# Engineering a nanobody against a DUF2726 domain-containing protein

The target, a DUF2726 domain-containing protein from Enterobacterales, is represented by this sequence: MNIKERSLLSEDESEIYCNLNRLMPEGVVVFVKVKLSEFLTPIAEYGTELFYQDFLELNNLTAPFLLFDVKNRKVEKVITFHNDSKKQTTGELRKILEICQIPLIEVGSIAELYTLTLFENKED

The starting binder is a nanobody of 117 residues: QLQLVESGGGLVQAGGSLRLSCTASGSAKYMGWFRQGPGKEREFVAVIYVDTGSTYYVDSVKGRFTISRDNAKNTLYLQMNSLKSEDTAVYYCAAKGLGSRRLFGYWGKGTRVTVSS

Predicted starting complex, target first:
């Protein structure tokens, strides 16, 4: 097997991560590049063709930045950094995340991160 | 409750300089400046993290604006140099309070900056 290491994050992705990580409230962490199959599962019965069909779709998609509530072990939100080259992938990601009521936030710049309402008061 | 009071706004000619101040009534995790130009949405300008002094600036002000903080006076500053007409806006001080889940949960009332040609 002929393999070598490559960077997990590009320079741009690293800058996004650093800013995002510093913005997180206590108890929320940022995971990067998490396959959807790590936190979503098909409703279909295990061993059926529909289960494997849905599982493969989940396993082909990646959450670029995933905000995770450690105490409750719950995915809060997914953030994508939109550079126009992944428009179709973002659409599929949004569609699937909406099924589970997980917000997808598209961000065009790091400055935009600072304008977002990522976390609300509990009464919402 | 964290209260933020801005000062230092005014009329200045293009190419000039102005320094904004924001006095905070309590502790914050980070503090920043936002601005809202005529007919525009409020936009991010700069942030400083109180614990490390690390900063981040929107590209349009990079190299011209400097955010800083006097920890003893609990006061945030924005030094604005080489001002342009596009910098005309109401400038808002904002902060994240300790223990708050909001990114910027506390806001001042703003101070107006007008850059004339």
């Amino acid at each position: 097997m002929n393999i070598k290491e490559r960077s997990l994050l590009s320079e741009d992705e690293s800058e996004i991560y650093c800013n995002l990580n510093r913005l997180m409230p206590e108890g929320v962490v940022v995971f990067v590049k998490v396959k959807l199959s790590e936190f979503l599962t098909p409703i279909a019965e295990y061993g059926t063709e529909l289960f494997y069909q849905d599982f493969l779709e989940l396993n082909n998609l990646t959450a670029p930045f995933l905000l995770f509530d450690v105490k409750n072990r719950k995915v809060e939100k997914v953030i994508t950094f939109h550079n126009d080259s992944k428009k179709q992938t973002t659409g599929e990601l949004r569609k699937i995340l909406e099924i589970c009521q997980i917000p997808l936030i598209e961000v065009g710049s790091i400055a935009e991160l600072y304008t977002l309402t990522l976390f609300e008061n509990k009464e919402d | 409750q964290l209260q933020l009071v801005e000062s230092g706004g005014g009329l200045v000619q293009a190419g000039g300089s102005l320094r904004l101040s924001c006095t905070a009534s309590g502790s914050a995790k980070y503090m920043g400046w936002f601005r809202q130009g005529p007919g525009k949405e409020r936009e991010f300008v700069a942030v400083i993290y109180v614990d490390t002094g690390s900063t981040y600036y929107v590209d349009s002000v990079k190299g011209r604006f400097t955010i800083s903080r006097d920890n003893a006076k609990n006061t945030l500053y924005l030094q604005m140099n080489s001002l342009k007409s596009e910098d005309t806006a109401v400038y808002y001080c904002a902060a994240k309070g300790l223990g708050s889940r909001r990114l910027f949960g506390y806001w001042g009332k703003g101070t107006r900056v007008t850059v004339s040609s």

The site on the target brings together two stretches of its chain. One includes the helical residues Asn19, Arg22 and Leu23 and continues into a loop at Met24 and Pro25. The other includes the helical residues Ile110, Ala111, Tyr114 and Thr115, followed by a loop running from Leu116 to Lys122. Glu76 lies on a nearby strand. Residues are numbered sequentially along each chain, without an antibody numbering scheme.

In the starting complex, binder residues Phe34, Phe44, Val47 and Phe104 gather around target Tyr114, to which binder Tyr49 makes a hydrogen bond. Target Arg22 meets Tyr49, Asp51 and Thr52, in the binder's second complementarity-determining region (CDR2). Tyr30 in CDR1 and Leu103 in CDR3 lie against target Leu23, while Arg101, also in CDR3, rests on target Pro25 and Phe119 and forms a salt bridge with Glu76.

All structures and binding effects described here, however plausible, are computed and have not been measured. Each candidate is made from the running best, initially the starting nanobody, and compared with it.

1. Here Tyr56Phe is predicted to keep binding steady. Binder Tyr56, just after CDR2, lies against target Asn19 and Ile110. Phenylalanine, the same ring without the hydroxyl, keeps those contacts and also reaches target Ala111 and Tyr114, but the hydrogen bond from binder Thr52 to target Arg22 is lost. The hydroxyl seems dispensable, with the extra packing perhaps offsetting the loss elsewhere. The mutation is not carried forward.

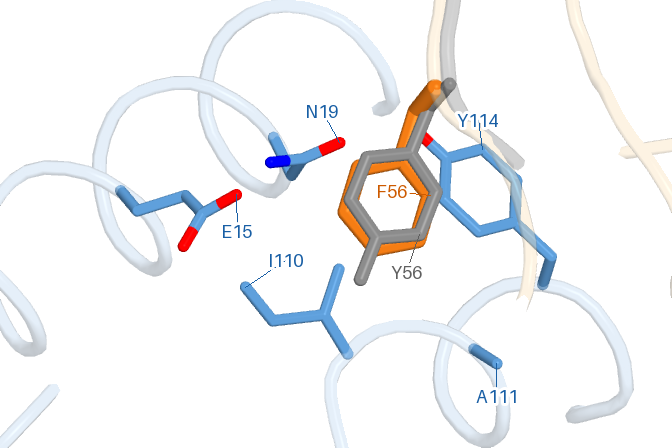
Tyr56Phe, with the old side chain in gray, the new one in orange, and target residues including Asn19, Ile110, Ala111 and Tyr114 in blue. In every panel, a dashed line is a polar contact in that particular model; the text follows the consensus of the predictions, so the two can differ.

2. Introduce Tyr30Gln with Lys96Gln and what you get is a predicted decline in binding. Beforehand, binder Tyr30 rests on target Leu23, and Lys96, at the base of CDR3, only grazes target Pro25. The mutant cannot be placed reliably on the target, so its contacts are unknown. A polar glutamine may be a poorer partner for leucine than an aromatic ring is, but the two mutations cannot be judged separately. Neither is kept.

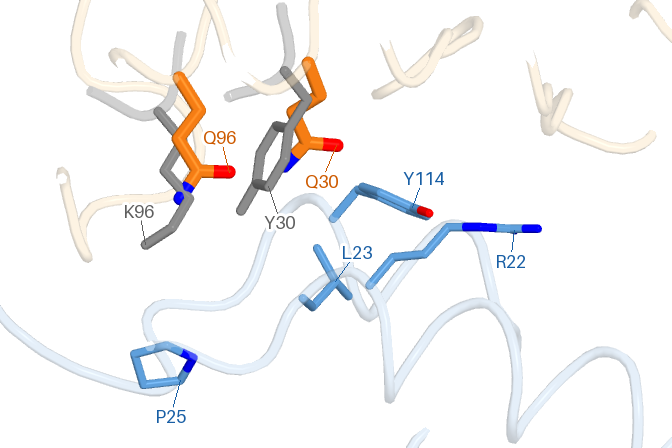
Tyr30Gln and Lys96Gln, with target Arg22, Leu23, Pro25 and Tyr114.

3. On this prediction, Phe104Leu would make binding much weaker. Binder Phe104, late in CDR3, belongs to the cluster around target Tyr114, and with leucine there the complex has no dependable modelled arrangement. Leucine is still hydrophobic, which suggests that the size or flat shape of the ring matters here. Phe104 stays.

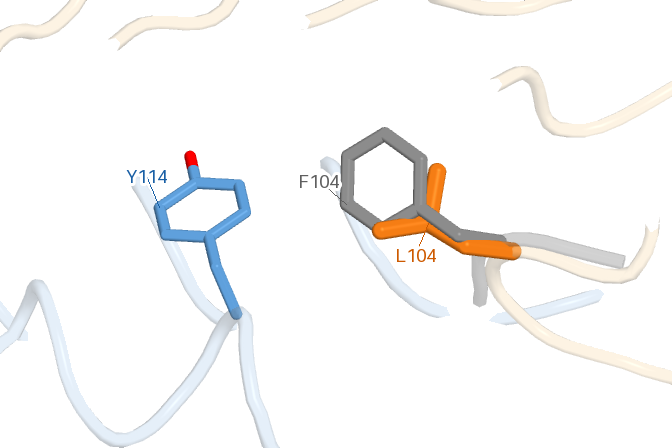
Phe104Leu, laid onto the earlier design's pose, with target Tyr114.

4. Following Arg102Leu, the nanobody is expected to bind the target more strongly. The arginine, in CDR3, only brushes target Phe119 and Asn121, whereas leucine settles against Glu120 and Asn121 in the same loop. Even polar residues offer carbon atoms to pack against, and a compact side chain may use them at less cost than a long, flexible, charged one. This candidate becomes the running best.

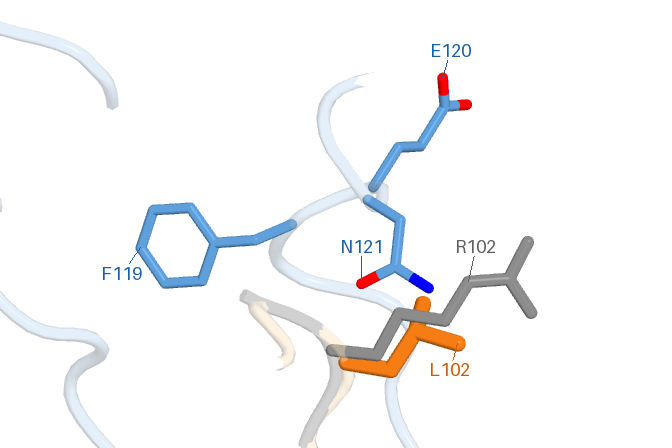
Arg102Leu, with target Phe119, Glu120 and Asn121.

5. Tyr49Phe probably makes little difference to binding, according to the prediction. Binder Tyr49 lies along target Arg22 and hydrogen-bonds to target Tyr114. Phenylalanine cannot make that bond but packs against both residues; elsewhere, binder Leu102 loses its packing on target Asn121. The ring appears to supply most of what this position contributes. The running best keeps its tyrosine.

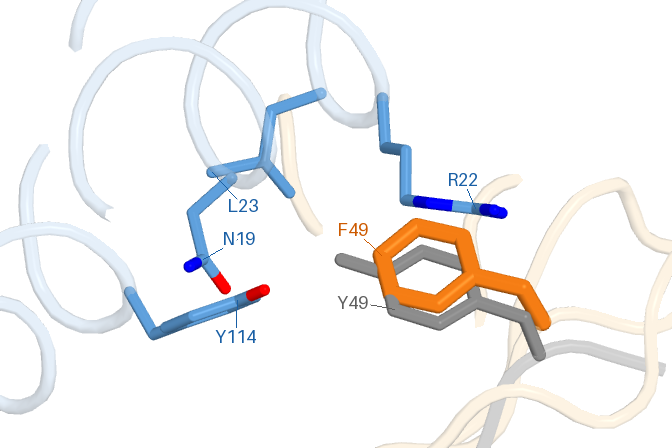
Tyr49Phe, with target Asn19, Arg22, Leu23 and Tyr114.

6. Here Leu102Ser lowers predicted binding. Where the binder's leucine lies against target Glu120 and Asn121, serine makes only glancing contact with Asn121, and binder Phe34 also loses its packing against target Thr115. Serine may be too small and polar to cover this part of the loop. Like arginine, it makes little contact and fares less well than leucine, which is retained.

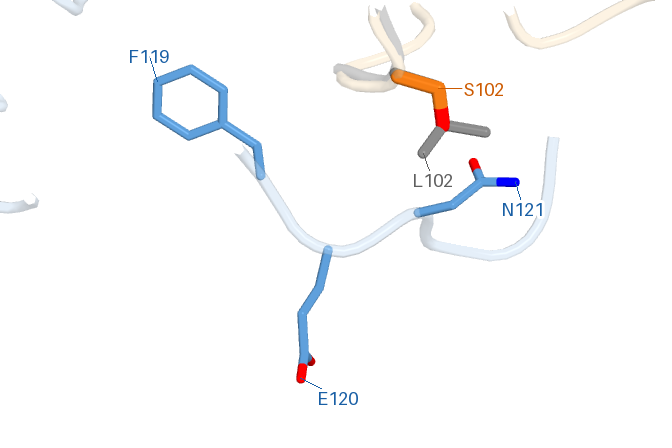
Leu102Ser, with target Phe119, Glu120 and Asn121.

7. Introduce Val50Leu with Leu98Pro and the result is an improvement in computed binding. Neither position, in CDR2 and CDR3 respectively, has a persistent contact with the target before or after. Elsewhere, binder Lys29 gains a hydrogen bond to the backbone of target Arg22, but binder Arg101 loses its salt bridge with target Glu76, and binder Leu102 its packing on target Glu120 and Asn121. These contacts do not explain the gain. Proline might restrict CDR3 to a useful shape, or leucine might adjust packing within the binder, but neither is tested alone. Both mutations enter the running best.

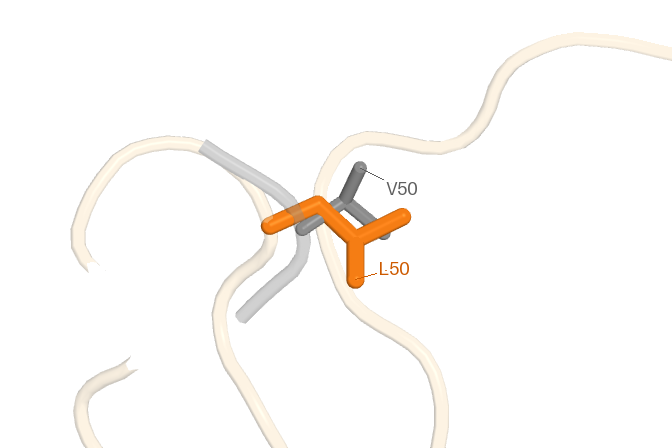
Val50Leu, with no target residue close enough to be drawn.

8. On this prediction, Arg101Phe would make binding far weaker. In the running best, binder Arg101 lies against target Phe119, hydrogen-bonds to the backbone of Glu120, and bonds through its own backbone to Asn121. Phenylalanine merely skims Phe119 and Glu120. Hydrogen bonds from binder Lys29 to the target Arg22 backbone and from binder Ser100 to target Asn121 also disappear. Arginine combines a flexible stem for packing with a tip that donates hydrogen bonds, and a rigid nonpolar ring seems unable to replace it. The mutation is dropped.

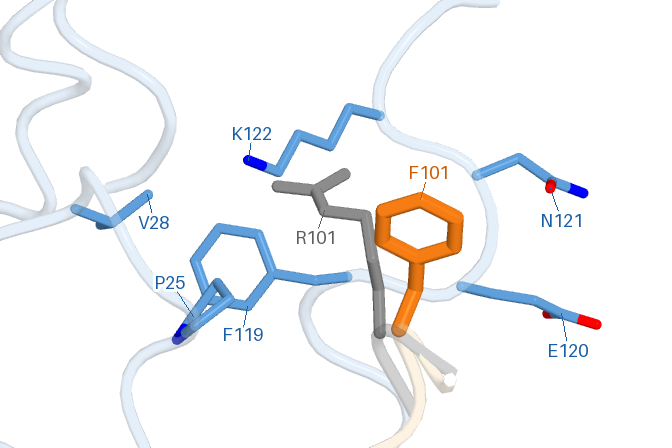
Arg101Phe, with target residues including Phe119, Glu120, Asn121 and Lys122.

9. Following Tyr56Asn and Arg101Pro, the nanobody is predicted to bind much more weakly. No trustworthy structure of the complex emerges. Asparagine removes the ring that binder position 56 sets against target Ile110. Proline lacks both the reach of arginine and a backbone amide hydrogen, so it could disrupt the contacts with target Phe119, Glu120 and Asn121. Either mutation or both may be responsible, and the running best stands.

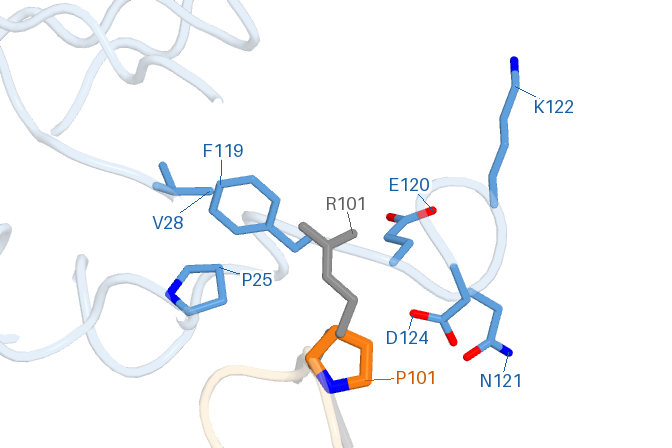
Arg101Pro, with target residues including Pro25, Phe119, Glu120 and Asn121.

10. Tyr30Thr probably impairs binding severely, as modelled. Binder Tyr30 covers target Leu23, but the placement of the threonine mutant is too uncertain for its contacts to be read. Unlike candidate 2, this one isolates position 30. A short, branched side chain presumably cannot reach across the leucine as the aromatic ring does. Tyr30 is retained.

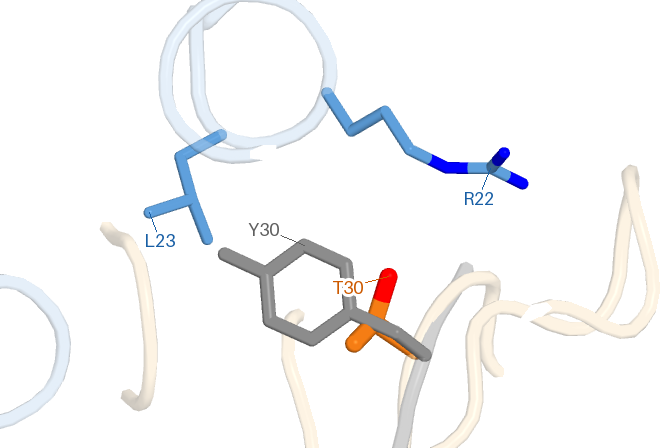
Tyr30Thr, laid onto the earlier design's pose, with target Arg22 and Leu23.

11. Introduce Ser100Tyr with Phe104Met and what you get is a steep decline in predicted binding. Binder Ser100 hydrogen-bonds to target Asn121 and binder Phe104 meets target Tyr114, but what their replacements touch cannot be established. Tyrosine may crowd a space suited to serine, and methionine may be a poor substitute for a ring. The latter reading agrees with candidate 3, although the effects are not separated here. Both mutations are discarded.

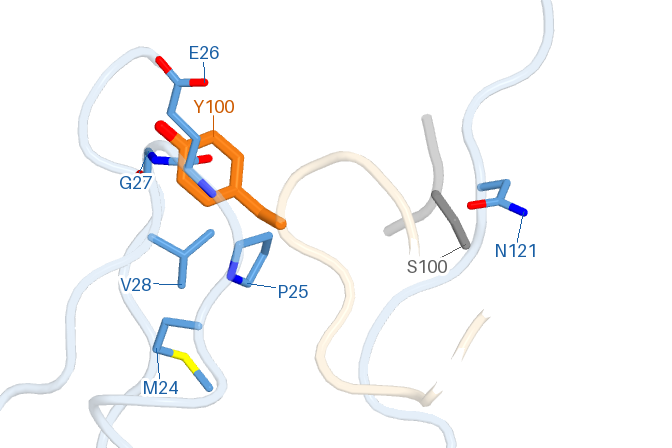
Ser100Tyr, laid onto the earlier design's pose, with target residues including Met24, Pro25, Val28 and Asn121.

12. On this prediction, Tyr30Met with Val47Gly would make binding much weaker. The original binder residues contact target Leu23 and Tyr114 respectively, and the mutant finds no convincing position on the target. Methionine gives up the ring at position 30, while glycine removes the side chain at 47, possibly leaving a gap and loosening the strand that leads into CDR2. The share of each is unknown, and neither is carried forward.

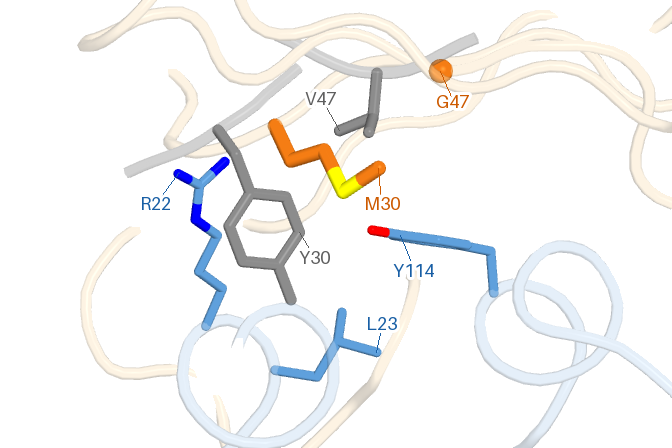
Tyr30Met and Val47Gly, with target Arg22, Leu23 and Tyr114.

13. Following Gly99Val and Arg101Tyr, the nanobody is expected to bind far more weakly. Binder Gly99 scarcely reaches target Asn121, whereas binder Arg101 engages the target loop from Phe119 to Asn121. The mutant's contacts cannot be assigned with confidence. Candidate 8 suggests that an aromatic residue at 101 could be enough to cause the loss, though valine might also hinder a backbone turn that glycine allows. The running best is unchanged.

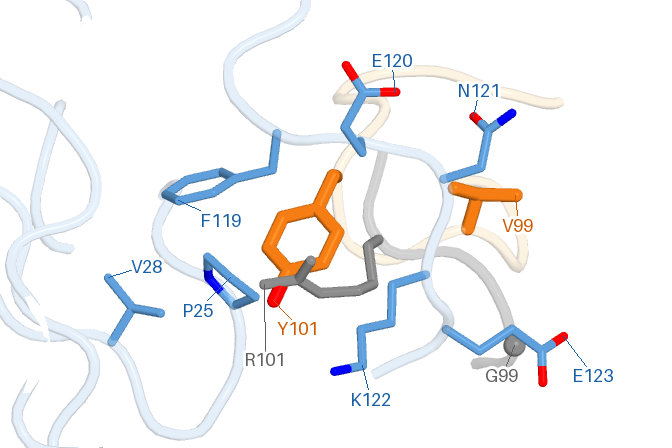
Arg101Tyr and Gly99Val, with target residues including Phe119, Glu120, Asn121 and Lys122.

14. Arg101Trp probably impairs binding greatly, by this calculation. Tryptophan does find packing, against target Pro25 and Lys122, but it gives up the arginine's contact with Phe119 and its hydrogen bonds to Glu120 and Asn121. Binder Ser100 also loses its bond to target Asn121. As with phenylalanine, aromatic surface seems a poor exchange for polar contacts with this loop. Arg101 stays.

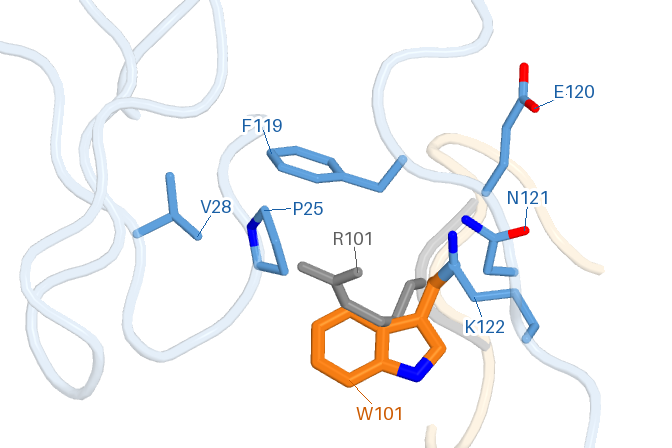
Arg101Trp, with target residues including Pro25, Phe119, Asn121 and Lys122.

15. Here Phe104Leu, now made alongside the retained Leu50, Pro98 and Leu102, sharply lowers predicted binding. The binder loses the ring that lies against target Tyr114, and again no reliable complex is obtained. The same result in two backgrounds strengthens the inference that hydrophobicity alone is insufficient at this position. The mutation is set aside.

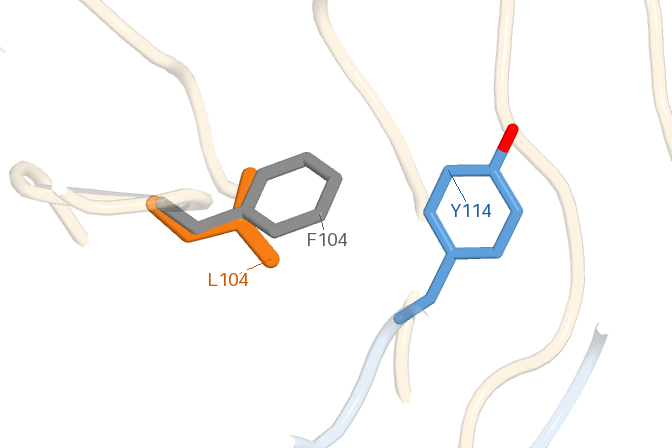
Phe104Leu beside target Tyr114, with the variant laid onto the earlier design's pose.

16. Introduce Thr52Asp and you get an improvement in predicted binding. Binder Thr52, in CDR2, hydrogen-bonds to target Arg22, and aspartate turns that contact into a salt bridge beside the one made by binder Asp51. The arginine's broad, positively charged tip can engage neighboring carboxylates, and the added attraction plausibly outweighs the loss of the hydrogen bond from binder Lys29 to the Arg22 backbone. This candidate becomes the running best.

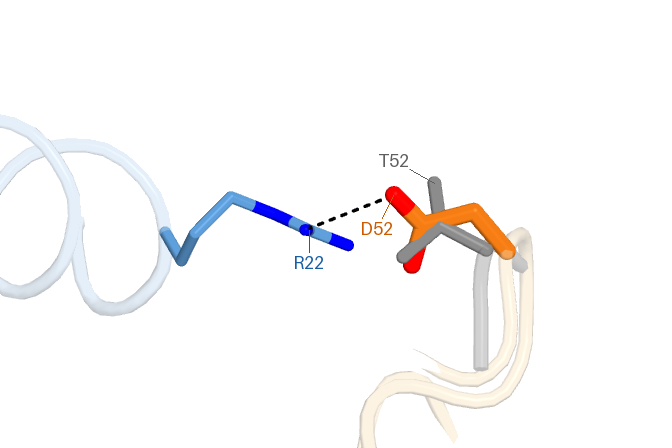
Thr52Asp, with target Arg22.

17. On this prediction, Asp51Tyr would make binding weaker. Binder Asp51 forms a salt bridge with target Arg22, whereas tyrosine makes no lasting contact with the target. A close approach of like charges, between binder Arg101 and target Lys122, also disappears, but apparently does not compensate. Asp52 therefore seems to supplement Asp51 without making it redundant, and the running best keeps both.

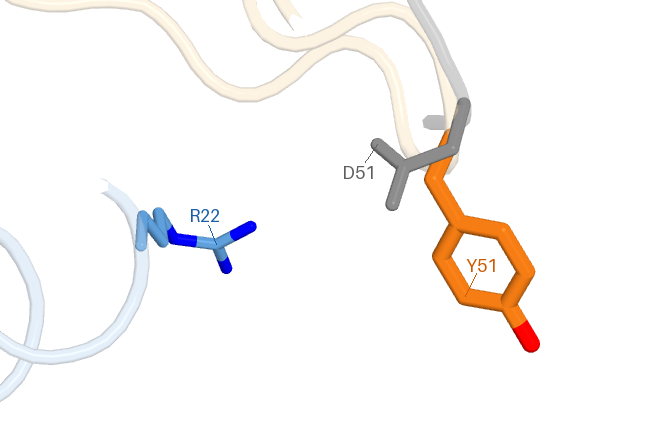
Asp51Tyr, with target Arg22.

The best design overall is candidate 16, which carries Val50Leu, Thr52Asp, Leu98Pro and Arg102Leu. Its interface is modelled with confidence, and its predicted binding is far better than that of the starting nanobody.

Its sequence is: QLQLVESGGGLVQAGGSLRLSCTASGSAKYMGWFRQGPGKEREFVAVIYLDDGSTYYVDSVKGRFTISRDNAKNTLYLQMNSLKSEDTAVYYCAAKGPGSRLLFGYWGKGTRVTVSS

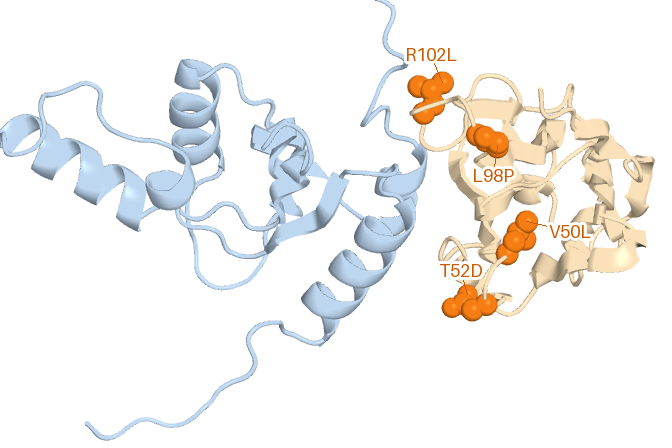
The whole final complex, with the target in pale blue, the binder in pale orange, and the side chains that differ from the start as orange spheres.

Against this target, the predictions favor a binder that surrounds Tyr114 with aromatic and other nonpolar side chains. Binder Phe34, Phe44, Val47, Tyr49, Tyr56 and Phe104 fill that role, while Tyr30 and Leu103 cover target Leu23. Phenylalanine serves about as well as tyrosine at binder position 49 or 56, but leucine at 104 and threonine at 30 each carry a large predicted cost. The case for Phe34, Phe44 and Leu103 rests on their modelled contacts alone.

Beside this cluster, the predictions favor aspartates at binder positions 51 and 52, facing target Arg22. They also favor arginine at binder position 101, which in the final model pairs with target Glu76, packs against Phe119 and Lys122, and bonds through its backbone to Asn121. Leucine is the preferred residue of those tried at 102, although its packing does not persist in the final complex, and Leu50 and Pro98 are supported only as a pair. The changes to avoid in the binder, on these predictions, are removing the ring at 30 or 104, placing an aromatic residue at 101, and giving up negative charge opposite target Arg22.